Researcher: A phenylalanine on one of the target's helices sits in a patch of nonpolar side chains, flanked by acidic ones. The target is an ankyrin repeat domain-containing protein from the Terrabacteria group, and the binder is a nanobody, numbered sequentially along its chain.

Target sequence: MNNKKRYPVLHTEEEIIQRLCFLIINKNTAEFEYRLNQGIDPNIKVEGTPILMIASQFSLIDIEDKRAFEIVQLLLRYGANPLETDLTGKNAIDLLLTESEKEEKQLQSLFPSFIPYQKREILSHVI

Starting nanobody: QVQLQESGGGLVQAGGSLRLSCAASGNSFSLYLMGWYRQAPGKEREFVAAIFREGSSDYADSVKGRFTISRDNAKNTVYLQMNSLKPEDTAVYYCASLLRGYWGQGTQVTVSS

Here is the predicted structure of the unmutated complex.
Amino acid sequence: MNNKKRYPVLHTEEEIIQRLCFLIINKNTAEFEYRLNQGIDPNIKVEGTPILMIASQFSLIDIEDKRAFEIVQLLLRYGANPLETDLTGKNAIDLLLTESEKEEKQLQSLFPSFIPYQKREILSHVI
Amino acid sequence: QVQLQESGGGLVQAGGSLRLSCAASGNSFSLYLMGWYRQAPGKEREFVAAIFREGSSDYADSVKGRFTISRDNAKNTVYLQMNSLKPEDTAVYYCASLLRGYWGQGTQVTVSS
Repeated sequence: MNNKKRYPVLHTEEEIIQRLCFLIINKNTAEFEYRLNQGIDPNIKVEGTPILMIASQFSLIDIEDKRAFEIVQLLLRYGANPLETDLTGKNAIDLLLTESEKEEKQLQSLFPSFIPYQKREILSHVI
Repeated sequence: QVQLQESGGGLVQAGGSLRLSCAASGNSFSLYLMGWYRQAPGKEREFVAAIFREGSSDYADSVKGRFTISRDNAKNTVYLQMNSLKPEDTAVYYCASLLRGYWGQGTQVTVSS
């Protein structure tokens, strides 16, 4: 499928991983969705960590920027499995639900508008 | 866990150069994509540069052509070479484990006009 605004063609899995990582960091939702539409596996892992977990971590850090959570929503919409685990056996749900009270207070001190509703939305795609 | 220690900051004249270093430790995932963020007074922390373990890198538009990120994987050390410095580059610079969203304590860079 061609996009009216052309994005560079990615030839290897490593190029795909690197580009997706940069799109998450830069919160580039338009290109991220384009890449998913091209058939990139939404369950791809980066050094054993599901990309959904990476996007989820950024949505907690960048809570005031809705684009960070939109990437999480895109992954879930395209079939990312929030139960896929990293090398320690944790998944995206564990990241959001097992966060300690101390860690939550640290996040709120850095991002005063942080609230747990993003955790609830991710859970709705499991239940 | 990841541990990050920045060094090499200081005061420099506009047009000058400075090289930042970051001693890092962590697992394979934590060190896979390393980089630098910066935060000027009254502004939000912003992305500066990133480098993958195999050496591929990217930069914020504002520093492209002036800054070069590199890494020495044998030493687990990341560098930021900053050339043609401008007063707007004044900030605290943080070494980052980008995929963990974690950064160190920071090192001050001040560029005087």

Modeller: That phenylalanine is the target's F22. All structures and effects on binding here are computed, not measured. Each step edits the best nanobody so far, the reference, and is compared with it.

Researcher: The first step is D58E in CDR2 and L99N in CDR3. D58 rests on target F22, and L99 on target C21 and I54. What happens?

Modeller: A large predicted loss. E58 still meets F22, and N99 keeps I54 and makes a backbone hydrogen bond to target T49, but the pose shifts. A polar amide may suit leucine's nonpolar surroundings poorly, though either edit could be responsible.

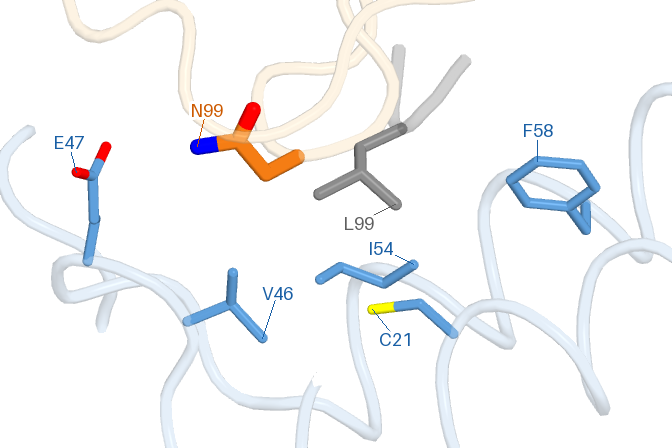
L99N near target C21, V46 and I54, with the old side chain gray, the new one orange and target residues blue. Only one of the repeated predictions is pictured each time, with dashes for its possible hydrogen bonds; the text counts only contacts that most of the models share.

Researcher: What about S28Y in CDR1 with F52Y? S28 hydrogen-bonds to target E47, while F52 in CDR2 lies against target Q18, C21 and F22.

Modeller: The predicted loss is large, and the nanobody has no reliable placement. Added bulk at either position might be the trouble, but there are no contacts to judge by.

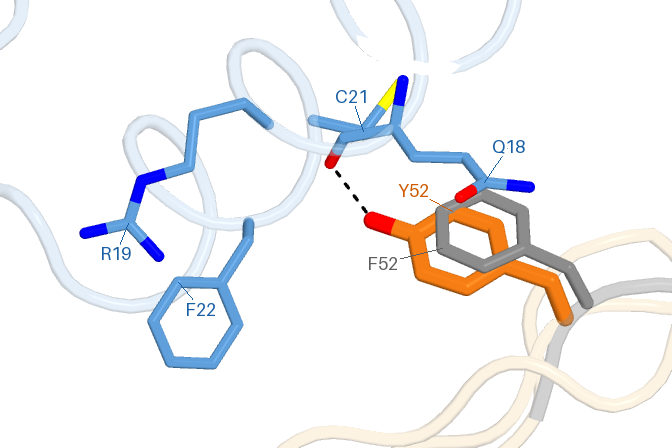
F52Y beside target Q18, C21 and F22.

Researcher: Next come F29N, F52K, S56N and L99I. F29 in CDR1 touches target E47, T49 and I54, S56 in CDR2 grazes target Q18, and F52 and L99 sit as before.

Modeller: Together they bring a large predicted loss, with no dependable pose. Replacing both aromatic rings with polar groups plausibly removes too much nonpolar packing.

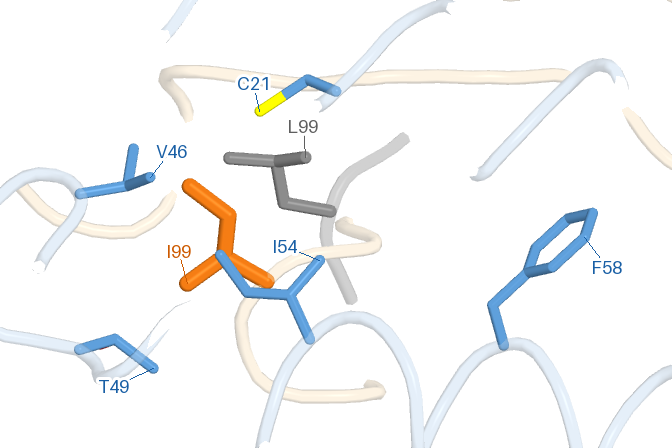
L99I among target C21, V46, I54 and F58.

Researcher: And E54N with S56V, both in CDR2? E54 hydrogen-bonds to target Q18 and lies near target E14, another negative charge. S56 only brushes Q18.

Modeller: This is a predicted gain and becomes the reference. N54 hydrogen-bonds to both E14 and Q18, while V56 packs against Q18 and F22. Relieving repulsion and adding nonpolar contact could each help. Elsewhere, the binder's F29 moves to target L87, and S28 loses its bond to E47.

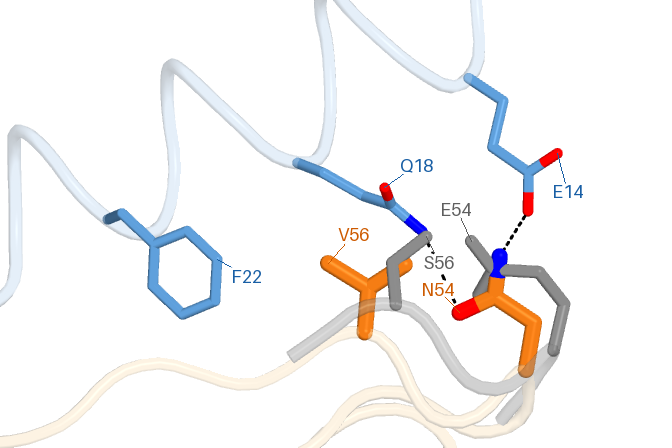
E54N and S56V facing target E14, Q18 and F22.

Researcher: From there, take F29E, N54R, D58G and L99F. F29 and N54 sit as you describe. D58 touches target F22 and hydrogen-bonds to target N26, and L99 meets target V46 and I54.

Modeller: The prediction is a large loss. The pose shifts: E29 stays on L87, but R54 scarcely reaches E14, G58 has no stable contact, and F99 keeps only I54. The binder's F52 also leaves Q18 and F22, so a loosened CDR2 may be the cost.

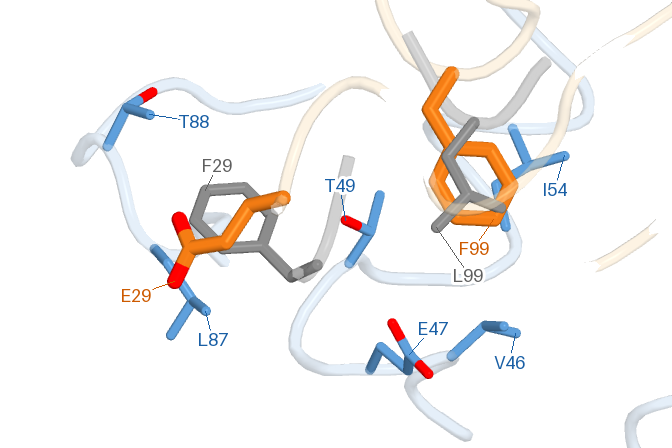
L99F and F29E near target V46, E47, I54 and L87.

Researcher: How about S57Y, D58F, L98P and L99I? S57 grazes target F22. L98 in CDR3 touches target F58 and bonds through its backbone to target Q57. D58 and L99 have the same partners as before.

Modeller: They give a large predicted loss. Y57 finds no steady partner, and the binder's F58 meets F22 and I25 without bonding to N26. P98 keeps target F58 but loses Q57, while I99 touches T49 and I54. The missing hydrogen bonds may matter, as may proline's constraint on the loop.

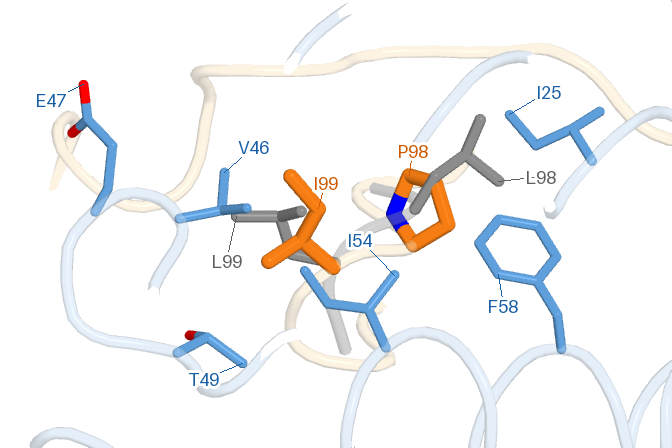
L99I and L98P near target T49, I54 and F58.

Researcher: Suppose D58T, L98T, L99F and R100Q. Besides the contacts just given for D58, L98 and L99, R100 in CDR3 has a salt bridge to target D86.

Modeller: No trustworthy pose emerges, and the predicted loss is large. Glutamine cannot supply that salt bridge, but this is only one possible cause.

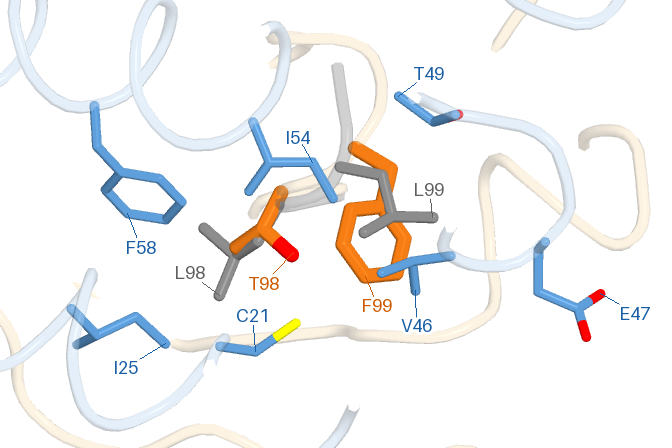
L99F and L98T, with the variant laid onto the earlier design's pose, near target V46, I54 and F58.

Researcher: Then R53E, V56T, D58N and L99G? R53 in CDR2 forms a salt bridge with target E47. V56 covers target Q18 and F22, D58 meets F22 and N26, and L99 meets V46 and I54.

Modeller: A large loss is predicted, with the binding position unresolved. E53 would put an acid opposite an acid, and glycine removes leucine's packing, so both are plausible causes.

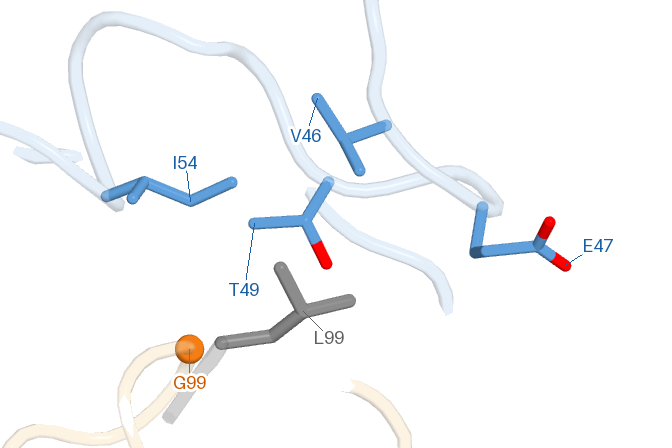
L99G beside target V46, E47, T49 and I54.

Researcher: What of A50Y and F52I in CDR2? A50 lightly touches target F22 and I25, and F52 packs against target Q18, C21 and F22.

Modeller: The pair produces a large predicted loss. Y50 reaches I25, but I52 keeps only Q18, and the binder's framework F47 loses I25. Tyrosine may crowd a space that fits alanine, though it is not tested alone.

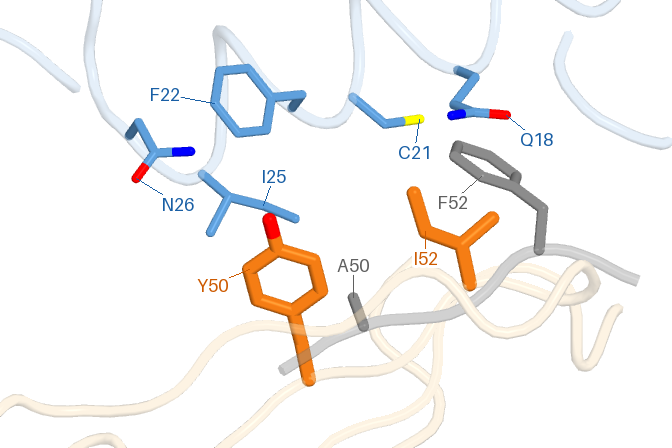
F52I and A50Y beside target Q18, C21, F22 and I25.

Researcher: Now F29S, F52I, R100K and G101L. F29 touches target L87, F52 meets target Q18, C21 and F22, R100 pairs with target D86, and G101 in CDR3 grazes target Q57.

Modeller: A predicted gain, and all four carry forward into the new reference. S29 hydrogen-bonds to target E47, I52 packs on Q18 and F22, and K100 keeps the salt bridge while touching target T49. L101 lies against target Q57, F58 and I61, with a backbone bond to Q57. That added packing may outweigh N54's lost hydrogen bonds, but no edit is isolated. Since I52 is tolerated here, A50Y looks the likelier problem in the previous step.

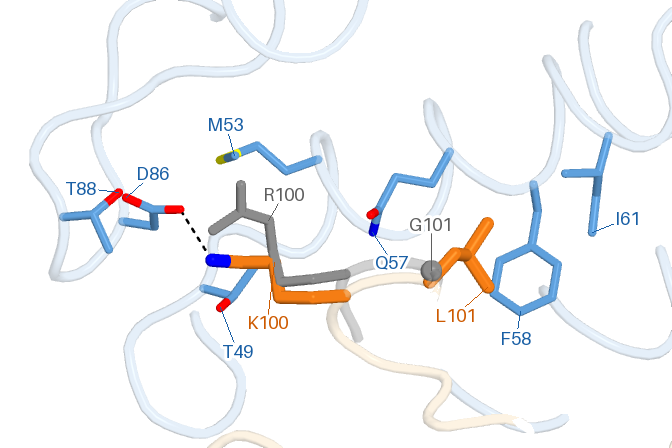
R100K and G101L near target Q57, F58, I61 and D86.

Researcher: What follows from Y32N and K100S? Y32 in CDR1 hydrogen-bonds to target E14 and packs against target I17, V46 and E47. K100 meets target T49 and D86.

Modeller: A large predicted loss, without a credible pose. The shorter side chains probably cannot replace the ring's packing or the lysine's charge.

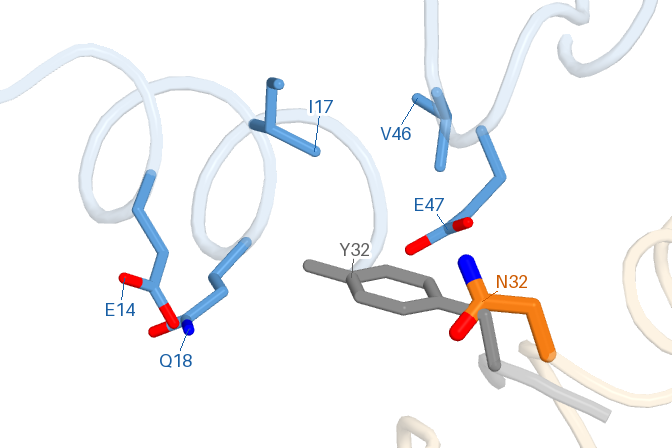
Y32N near target E14, I17, V46 and E47.

Researcher: Consider S29V, L33A, L99S and K100F. S29 bonds to target E47, and L33 in CDR1 touches target C21 and I25. L99 meets target V46, E47 and I54, with a backbone bond to Q57, and K100 pairs with D86.

Modeller: The placement becomes uncertain, with a large predicted loss. Shrinking both leucines while removing a hydroxyl and a charge likely takes away too much at once.

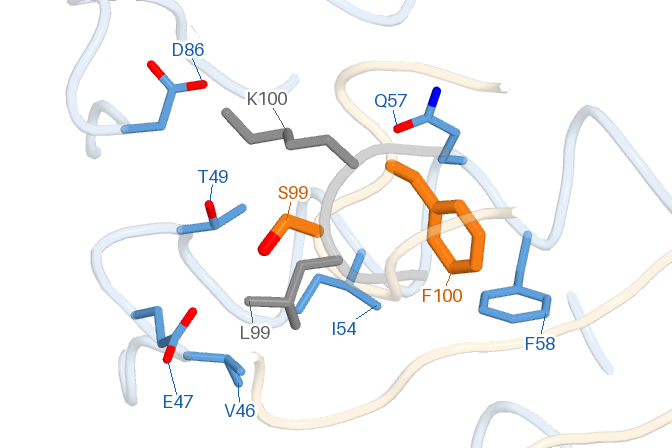
K100F and L99S near target V46, I54, Q57 and D86.

Researcher: And S57I with D58F? S57 skims target F22, while D58 touches F22 and bonds to target N26.

Modeller: These come out as a large predicted loss. I57 makes no lasting contact, and the binder's F58 packs on Q18 and F22 without the N26 bond. Several CDR1 contacts also disappear. A ring apparently does not make up for the aspartate, although position 57 changes too.

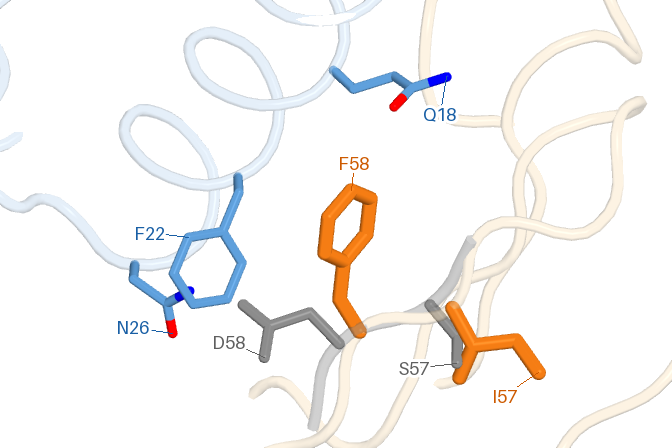
D58F and S57I near target Q18, F22 and N26.

Researcher: How do V56I and L101V fare? V56 packs on target Q18 and F22, and L101 on target Q57, F58 and I61.

Modeller: Predicted binding is essentially unchanged, so the reference stays. I56 keeps F22, and V101 keeps Q57, its backbone bond and I61. Losing touch with Q18 and target F58 seems to cost little, suggesting some freedom among aliphatic side chains.

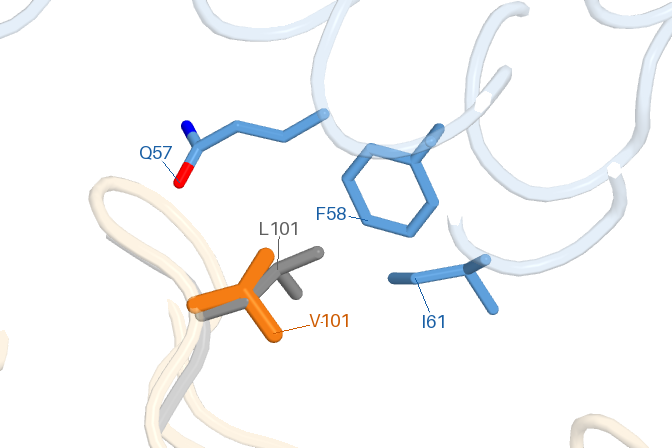
L101V beside target Q57, F58 and I61.

Researcher: What about I52F with L101Y? I52 rests on target Q18 and F22, and L101 has the contacts just given, including its backbone bond to Q57.

Modeller: That is a predicted loss. F52 regains C21, and the binder's N54 recovers its hydrogen bonds, but Y32 loses E14 and I17. Y101 touches Q57 and I61 without the backbone bond or target F58. Tyrosine may fit less well there, though the change at 52 could contribute.

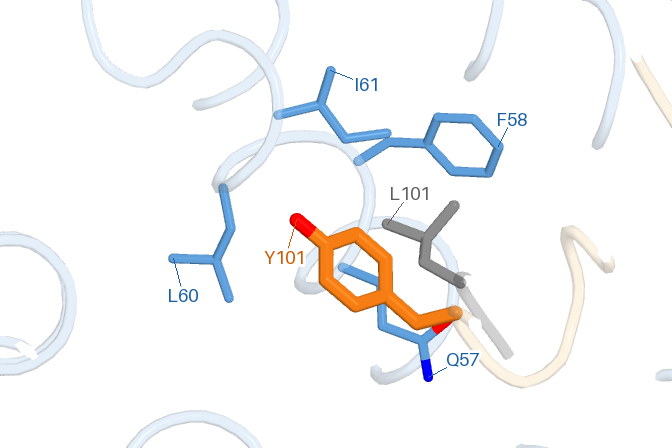
L101Y beside target Q57, F58 and I61.

Researcher: And S29N with L33F? S29 hydrogen-bonds to target E47, and L33 packs on target C21 and I25.

Modeller: The prediction is about level, and neither edit is kept. N29 retains the bond and adds target L87, while F33 adds F22 to leucine's partners. The contacts do not explain why this brings no gain.

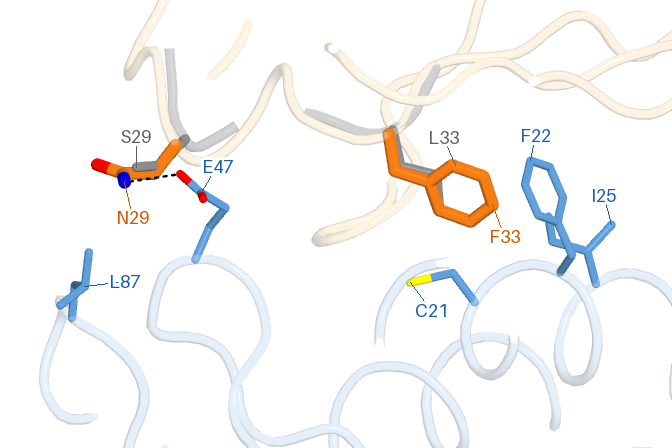
L33F and S29N near target C21, F22, I25, E47 and L87.

Researcher: Which design is best overall?

Modeller: The one combining E54N and S56V with F29S, F52I, R100K and G101L. It shows a large predicted gain over the start, with a confidently modelled interface.

Final nanobody: QVQLQESGGGLVQAGGSLRLSCAASGNSSSLYLMGWYRQAPGKEREFVAAIIRNGVSDYADSVKGRFTISRDNAKNTVYLQMNSLKPEDTAVYYCASLLKLYWGQGTQVTVSS

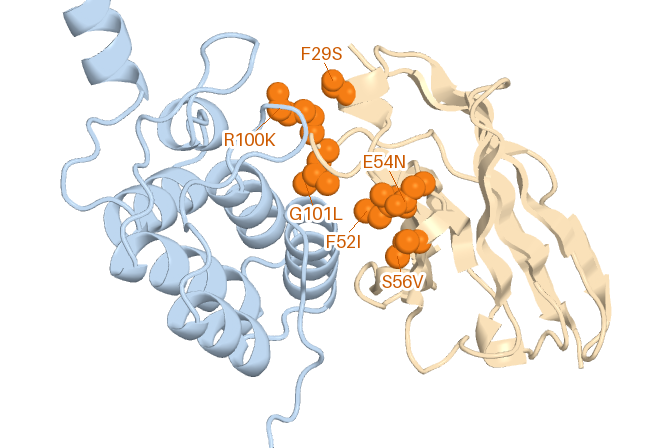
The whole final complex, with the target pale blue, the binder pale orange and side chains that differ from the start as orange spheres.

Researcher: So what does this target want from a binder?

Modeller: The predictions favor nonpolar cover for the target's C21, F22 and I25, supplied by the binder's L33, F47, A50, I52 and V56. They also favor aliphatic CDR3 side chains: L99 against target V46 and I54, L98 against F58, and leucine or valine at 101 against Q57 and I61.

Around that packing, they favor complements to the target's acids: R53 and a small hydrogen-bonding residue at 29 for E47, Y32 for E14, and a positive charge at 100 for D86. Binder position 54 seems better neutral than acidic, while D58 provides a hydrogen bond to target N26.

They argue against bulk at binder position 50, tyrosine at 101, and removing the salt bridges. Every step replacing D58 or L99 gives a large predicted loss, so both look worth keeping, although neither is ever changed alone.